Scientist: The target is a bacterial GIY-YIG nuclease family protein.

Target sequence: MAQRLKVSLKPKPALTMRRVALEHERLVYVICADKKLKYPNGYSQIAYIGTTKNGIARVAASAAFRSWDVLWSRGVHSADVRIVTCRPRQGFKSWMKLERALILAFREKFGEPPMCNVQGRAMKLQDEFDRFSFDRLSRIIDTLSETGAKSEREPITDTITGGDEEEA

Starting nanobody, numbered sequentially along the chain: EVQLVESGGGLVQAGGSLRLSCAASGSGYRLQYSRWYRQAPGKQRELVASIDAGGTTNYVDSVKGRFTISRDNAENTLYLQMNSLKPEDTAVYYCWDLNFNGIIRAYWGQGTQVTVSS

The predicted pose of the binder on its target:
Amino acid sequence: MAQRLKVSLKPKPALTMRRVALEHERLVYVICADKKLKYPNGYSQIAYIGTTKNGIARVAASAAFRSWDVLWSRGVHSADVRIVTCRPRQGFKSWMKLERALILAFREKFGEPPMCNVQGRAMKLQDEFDRFSFDRLSRIIDTLSETGAKSEREPITDTITGGDEEEA
Amino acid sequence: EVQLVESGGGLVQAGGSLRLSCAASGSGYRLQYSRWYRQAPGKQRELVASIDAGGTTNYVDSVKGRFTISRDNAENTLYLQMNSLKPEDTAVYYCWDLNFNGIIRAYWGQGTQVTVSS
Repeated sequence: MAQRLKVSLKPKPALTMRRVALEHERLVYVICADKKLKYPNGYSQIAYIGTTKNGIARVAASAAFRSWDVLWSRGVHSADVRIVTCRPRQGFKSWMKLERALILAFREKFGEPPMCNVQGRAMKLQDEFDRFSFDRLSRIIDTLSETGAKSEREPITDTITGGDEEEA
Repeated sequence: EVQLVESGGGLVQAGGSLRLSCAASGSGYRLQYSRWYRQAPGKQRELVASIDAGGTTNYVDSVKGRFTISRDNAENTLYLQMNSLKPEDTAVYYCWDLNFNGIIRAYWGQGTQVTVSS
């Protein structure tokens, strides 16, 4: 019987993610839109779940760039990047399993994978919920589904929390 | 504050050329993932060309071989060289940049008119 891994949501938005990313070589990132996106079973700001070995800013921006036409067609003007981690296990690619677990948990809750995870529809559940508590994954997903991007333009101006109005 | 300002549009005969420029300004703002879009009257805004942070370019089929996107990082300016222009290229052309500096955000210019007469 597989031992479950503890999963953690990093509590700070993208501004502080640079420091966290420097401390973590391999991690899961979540792109959260500046508005709730419609899914079959509800609404969520989660647009994409991915992984990176290095340089989370470049990888997340590149992922958003490739999918931007889809996001823009839904009225998205900005997005936040959040980090989810689990404790590494020697000889085990836990971050890759965590990515799959989050995509699968999202699909279970909302009826489809995140909008920009195109191949998530065909993803087969294996042992992800034996490895990661579904209840904890679900709580992280619920938190990020209600967390909007907060517009912060560095080093241009100080960011005011309040989201979409900074796009105008 | 970030501003993207297009220039270089105008009226040109079919077969002619124009070079569009998009100057980016704002303290610490550097173009990262850039695109040109265009919108013809009564049509939806469409992608024309893109250039990513590493300089890799892509074009829609209708402009391949005629248009060239480029970015001058020292001048923080995006360009679109448009050759062999056709009346079908008539549109408002928009500069666009997706930037990550704490947050992923798309910026738009106000647009520049290109009119190609037959």

All the structures and binding effects we discuss are computed predictions rather than measurements.

What does S27T, in the binder's CDR1, do in the first round?

Colleague: Computed binding stays about level. Neither serine nor threonine keeps a lasting contact with the target, so the extra methyl group seems to have little to act on. The starting sequence remains the working design.

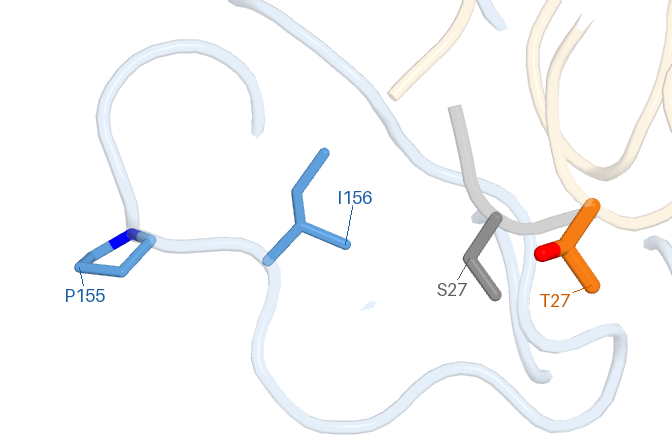
S27T is shown with target Pro155 and Ile156, with the old side chain gray, the new one orange and target residues blue. These views use one predicted model apiece and draw its polar contacts as dashes; only those that persist from model to model count as bonds in the text.

Scientist: What about I103F, in CDR3?

Colleague: It ranks worse, so Ile103 stays. The isoleucine only grazes target Ser78 and Ala79, and with phenylalanine the binder has no reliable placement. A rigid aromatic ring may be harder to accommodate, though such light contacts don't establish the cause.

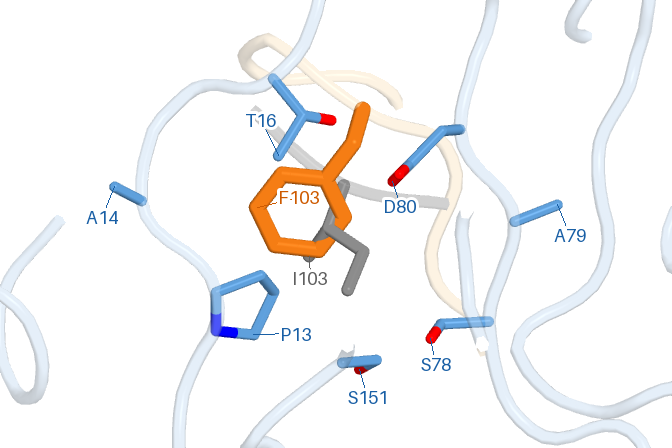
I103F is shown with target residues including Ser78, Ala79 and Asp80.

Scientist: How does the CDR3 combination L98K/F100L/N101Y fare?

Colleague: Computed binding goes down sharply, and none of it is kept. In the working design, Leu98 lies against target Ala64, Phe65 and Trp68, Phe100 covers target Ala57, Ala61 and Val81, and Asn101 has no stable partner. The variant's pose is uncertain. Putting a charged lysine on that nonpolar surface could be costly, as could shrinking the phenylalanine, but this round can't separate the effects.

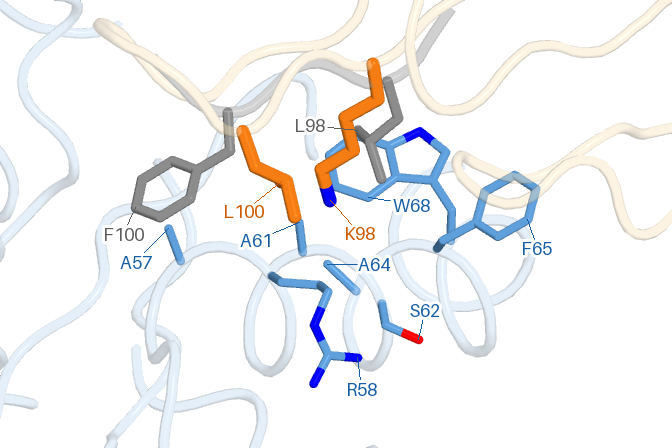
L98K and F100L are overlaid on the earlier pose, with target residues including Ala57, Ala61, Phe65 and Trp68.

Scientist: And I104V, in the same loop?

Colleague: That ranks far worse and is dropped. Binder Ile104 nestles among target Ala60, Ala64, Ala79 and Val81, and its backbone hydrogen-bonds to that of Ala79. Valine is only one carbon smaller, yet no dependable complex emerges. I infer that this hydrophobic patch needs a side chain with enough reach to fill it.

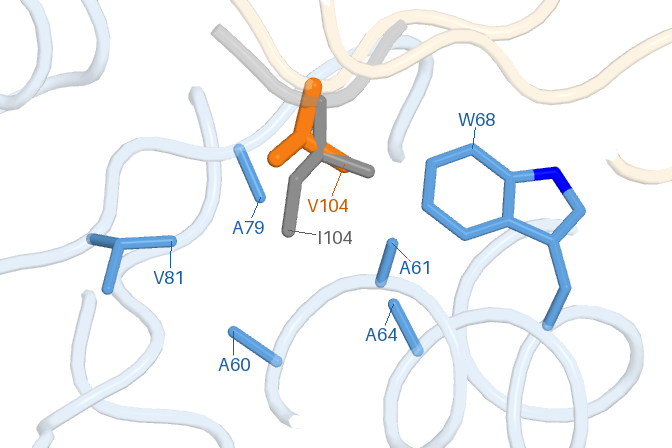
I104V is overlaid on the earlier pose, with target residues including Ala60, Ala64, Ala79 and Val81.

Scientist: What happens with A53Y, in CDR2?

Colleague: It is predicted to boost binding, and it joins the working design. Alanine has no regular contact there, whereas tyrosine rests against target Arg58. An aromatic ring offers a broad surface for arginine's long side chain, which may explain the gain. Binder Tyr33 also picks up a hydrogen bond to target Ser62.

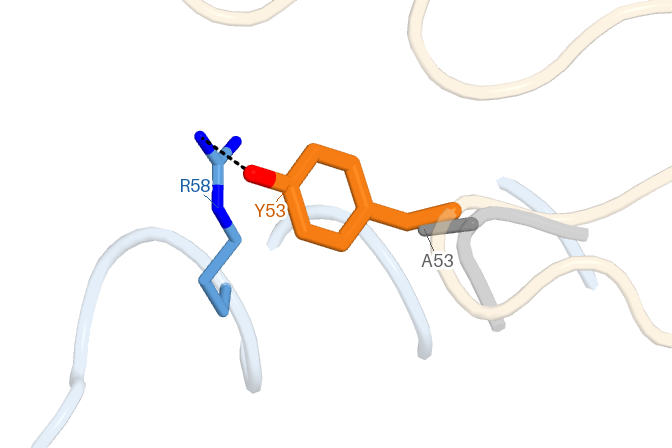
A53Y is shown with target Arg58.

Scientist: The next round is I51W/L98F, in CDR2 and CDR3. How does it compare?

Colleague: It ranks far worse, so both are left behind. Binder Ile51 just brushes target Phe65, while Leu98 fits against target Ala64, Phe65 and Trp68. With both enlarged, the binder can't be placed with confidence. Crowding is plausible, either within the nanobody or at the interface, but neither mutation is isolated.

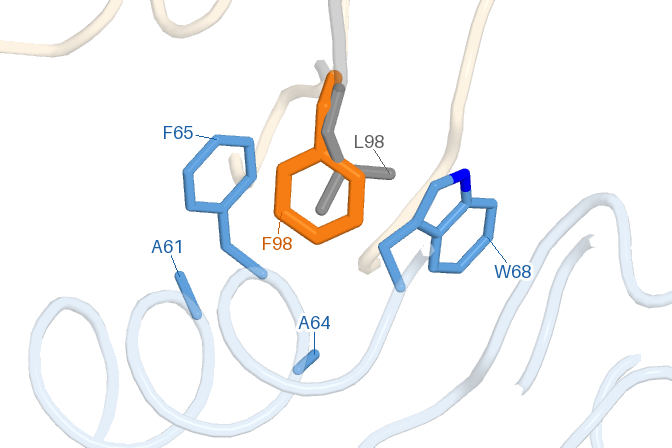
L98F is shown with target Ala61, Ala64, Phe65 and Trp68.

Scientist: What comes of G28D/Q32I/N101S, across CDR1 and CDR3?

Colleague: Computed binding goes down a long way, and the working design is unchanged. Binder Gly28 and Gln32 have no persistent target contacts, but Asn101 now hydrogen-bonds to the backbone of target Asp158. A shorter serine might miss that bond, or the other mutations might reshape CDR1. Without a trustworthy pose for the variant, both ideas remain guesses.

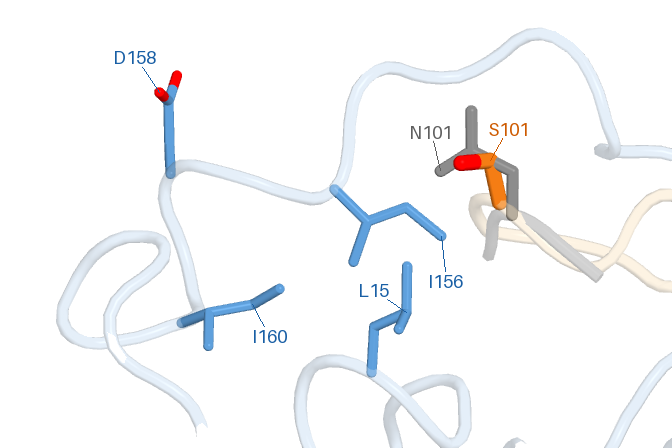
N101S is shown with target Leu15, Ile156, Asp158 and Ile160.

Scientist: And S34N/A106P, also in CDR1 and CDR3?

Colleague: This pair ranks far better, and both carry forward. Binder residue 34 only skims target Phe65, before and after. Pro106 lies against target Trp68 as the alanine does, but the backbone hydrogen bond to target His77 is lost. Binder Tyr33 gains a bond to the backbone of target Ser62, while binder Ile103 and Trp108 lose their packing against target Ala149 and Trp72, respectively. These contacts don't explain so large a gain. Proline might stiffen CDR3 in a useful shape, but Asn34 could matter too.

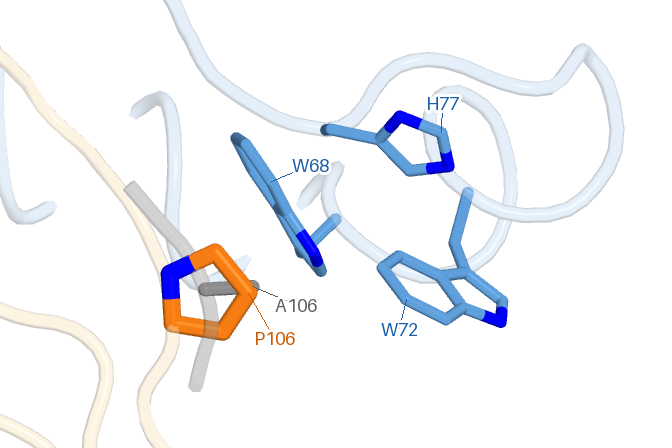
A106P is shown with target Trp68, Trp72 and His77.

Scientist: What is the effect of F100A, in CDR3?

Colleague: It is predicted to diminish binding, so Phe100 remains. The ring covers target Ala57, Ala61 and Val81, whereas alanine scarcely reaches Ala57 and Ala61. The hydrogen bond from binder Tyr37 to target Asp69 disappears as well. This nonpolar patch appears to reward a large hydrophobic side chain.

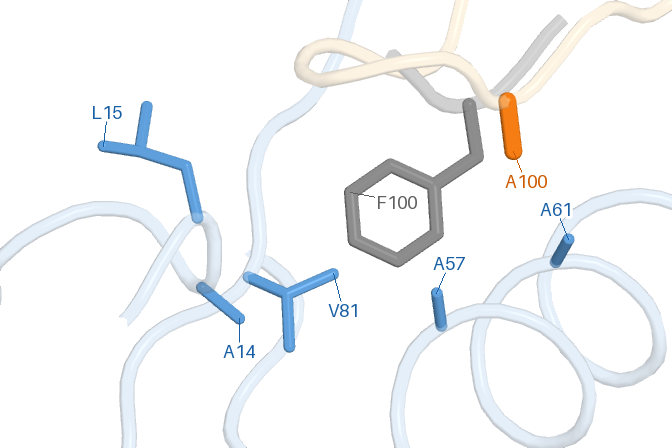
F100A is shown with target residues including Ala57, Ala61 and Val81.

Scientist: How about D52R, in CDR2?

Colleague: Computed binding goes down, and Asp52 is retained. Both side chains lie against target Phe65, but arginine also meets target Arg66, bringing positive charges close together. Binder Tyr33 loses its hydrogen bonds to the side chain and backbone of target Ser62. Repulsion and those lost bonds probably outweigh the added packing.

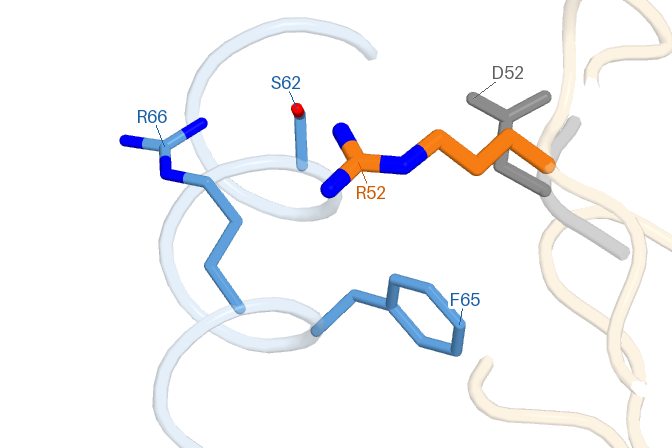
D52R is shown with target Ser62, Phe65 and Arg66.

Scientist: What does Y53A do next door?

Colleague: Going back to alanine ranks worse, so Tyr53 stays. The contact with target Arg58 vanishes, along with the hydrogen bond from binder Tyr33 to the side chain of target Ser62. That mirrors the A53Y round and suggests that Tyr53 helps both directly and by supporting a nearby interaction.

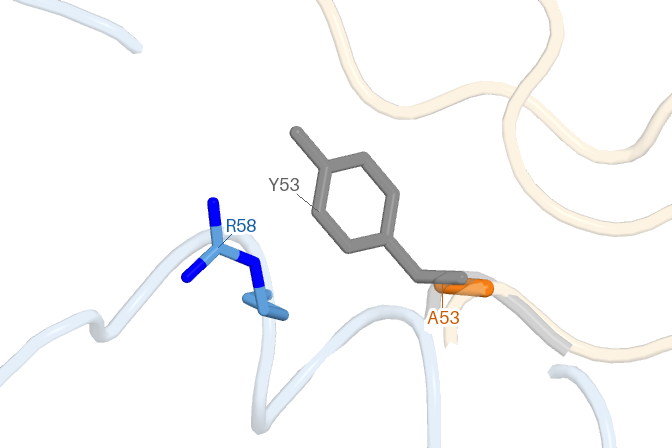
Y53A is shown with target Arg58.

Scientist: Where does R105Y, in CDR3, come out?

Colleague: It ranks worse than the working design, which keeps Arg105. Tyrosine preserves the arginine's contact with target Ser78 and adds one with target Arg153, but binder Tyr37 no longer hydrogen-bonds to target Asp69. That loss may count for more than the new contact, although the local packing doesn't explain the decline.

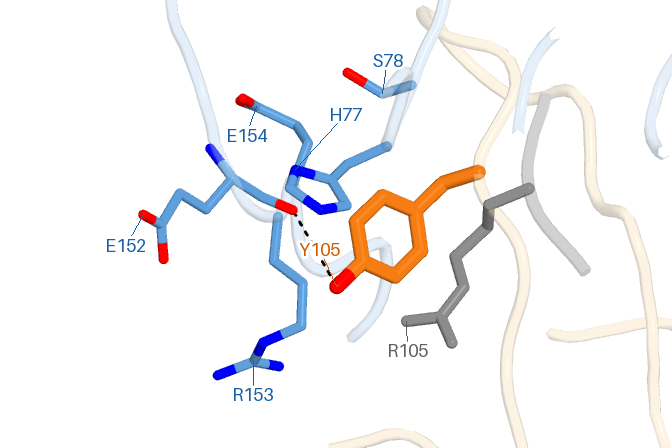
R105Y is shown with target residues including Ser78 and Arg153.

Scientist: And N34W, in CDR1?

Colleague: It is predicted to diminish binding greatly, and Asn34 is kept. The asparagine has only a glancing contact with target Phe65, and the tryptophan variant settles into no convincing pose. Since the small serine and asparagine both fit here, I suspect that the bulky ring disturbs the nanobody's own packing.

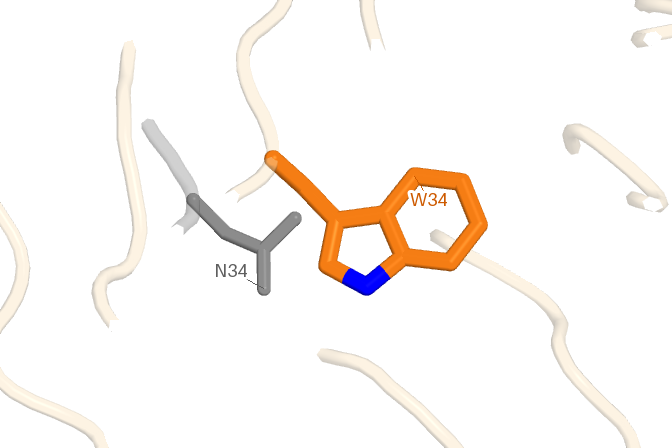
N34W is shown, with no target residue near enough to draw.

Scientist: What about Y33L/I104L/P106M, spanning CDR1 and CDR3?

Colleague: Computed binding goes up, and all three enter the working design. Binder Leu33 still lies against target Ala61 and Phe65, but gives up the tyrosine's packing against Ser62 and its hydrogen bonds to target Arg58 and Ser62. Binder Leu104 trades target Ala64 for Ala61, retaining Ala79, Val81 and the backbone bond to Ala79.

Where proline meets only target Trp68, Met106 also reaches target Trp72 and His77, and it restores the backbone bond to His77. The pose shifts, bringing binder framework residues Tyr37 and Arg45 against target Trp72, and binder Tyr53 against target Ala61. A long, flexible methionine plausibly suits those aromatic rings, but the credit belongs to the combination.

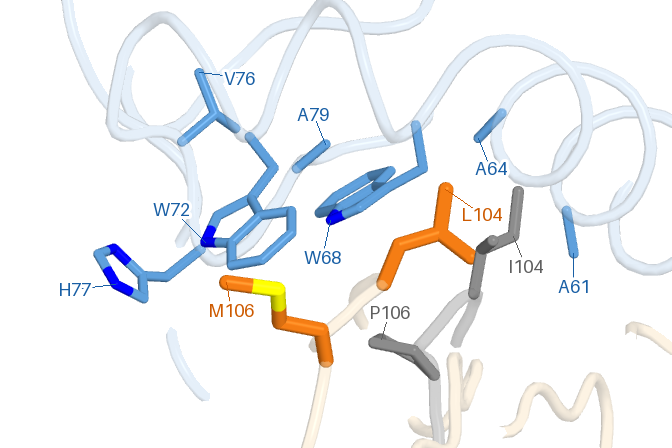
I104L and P106M are shown with target residues including Ala61, Trp68, Trp72, His77 and Ala79.

Scientist: How does G28L, in CDR1, do?

Colleague: The variant ranks worse, so Gly28 stays. Neither residue holds a consistent contact with the target, and binder Ile103 even gains one with target Ala149, so the contacts leave this unexplained. Perhaps the loop benefits from glycine's backbone freedom.

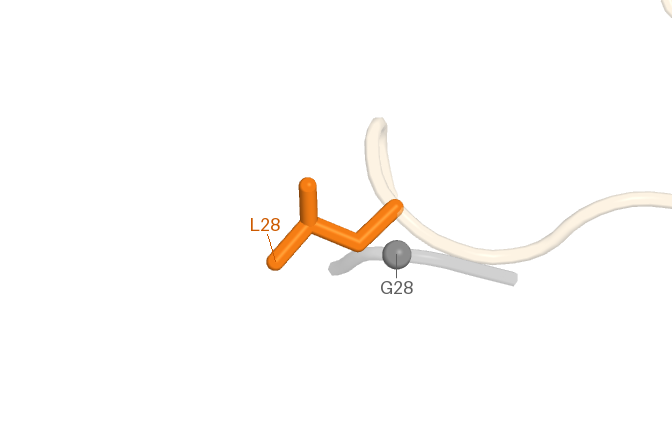
G28L is shown with the old binder overlaid on the new pose and no target residue near enough to draw.

Scientist: What follows from S50H/L104A, in CDR2 and CDR3?

Colleague: Computed binding goes down steeply, and neither is adopted. Binder Ser50 hardly meets target Phe65, while Leu104 fills space beside target Ala61, Ala79 and Val81. The variant has no reliable pose. Alanine probably leaves that patch underfilled, in line with I104V, though the larger histidine could contribute.

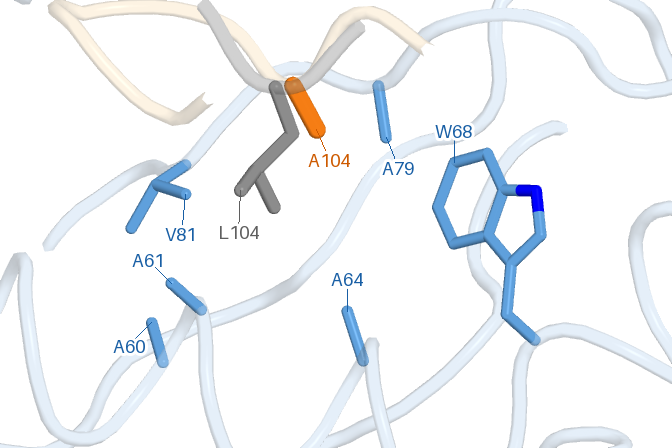
L104A is overlaid on the earlier pose, with target residues including Ala61, Ala79 and Val81.

Scientist: And L104I on its own?

Colleague: It ranks about the same, and the working design keeps Leu104. The pose shifts, with isoleucine touching target Ala64 and Trp68 in place of Ala61. Contacts with target Ala79 and Val81 persist, as does the backbone bond to Ala79. These equally sized hydrophobic side chains seem to serve similarly well, which suggests that I104L contributes little to the earlier triple mutation's gain.

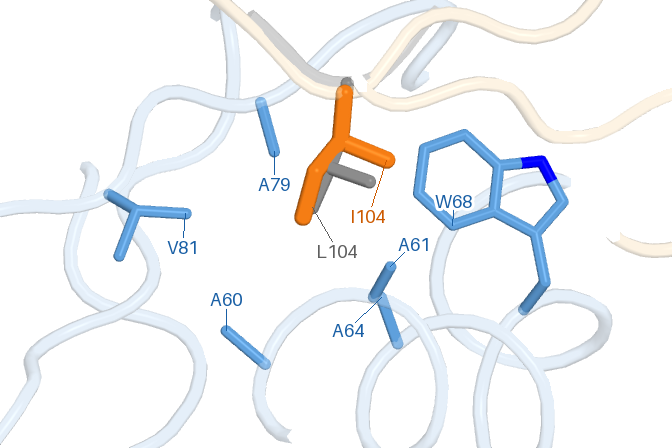
L104I is shown with target residues including Ala61, Ala64, Trp68, Ala79 and Val81.

Scientist: What does G28M/L33V/L104G give, in CDR1 and CDR3?

Colleague: It ranks far worse and is set aside. Binder Gly28 has no regular partner, Leu33 sits against target Ala61 and Phe65, and Leu104 against target Ala61, Ala79 and Val81. The variant's placement is uncertain. Removing the side chain at 104 is a likely cause, but shortening residue 33 and replacing Gly28 may add to the cost.

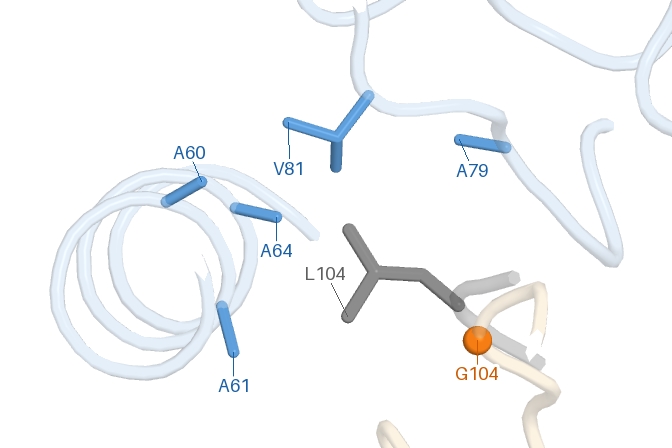
L104G is overlaid on the earlier pose, with target residues including Ala61, Ala79 and Val81.

Scientist: Which design is best overall?

Colleague: The one carrying Y33L/S34N/A53Y/I104L/A106M relative to the start. It ranks far better than the starting nanobody, and its interface is predicted with confidence.

Final sequence: EVQLVESGGGLVQAGGSLRLSCAASGSGYRLQLNRWYRQAPGKQRELVASIDYGGTTNYVDSVKGRFTISRDNAENTLYLQMNSLKPEDTAVYYCWDLNFNGILRMYWGQGTQVTVSS

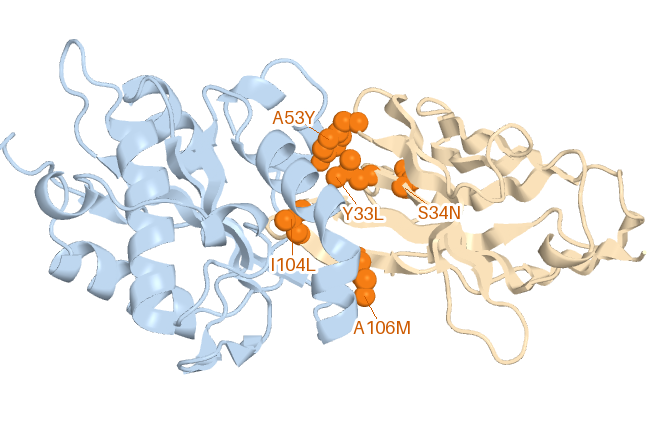
The whole final complex is shown with the target pale blue, the binder pale orange and side chains that differ from the start as orange spheres.

Scientist: So what does this target want from a binder?

Colleague: The predictions favor hydrophobic coverage of the target's helical face, from Ala57 through Phe65 and Trp68 to Trp72, and of the adjacent strand at Ala79 and Val81. On the binder, that means leucine or isoleucine at 104 and a large nonpolar residue such as phenylalanine at 100. Tyr53 is favored against target Arg58. Leu33 and Met106 are supported as part of a combination, as is Asn34, and the backbones of binder residues 104 and 106 pair with target Ala79 and His77.

In the modelled interface, binder Trp96 and Leu98 also cover target Phe65 and Trp68. Binder Arg35 forms a salt bridge and Tyr37 a hydrogen bond with target Asp69, while binder Tyr37, Arg45 and Trp108 meet target Trp72. None of these is mutated alone, so their preferences are less certain.

The predictions disfavor shrinking binder residues 53, 100 or 104, and placing arginine at 52 beside target Arg66. They also argue against leucine at 28, tryptophan at 34, phenylalanine at 103 and tyrosine at 105, so a position with little target contact isn't necessarily free to take a bulky side chain.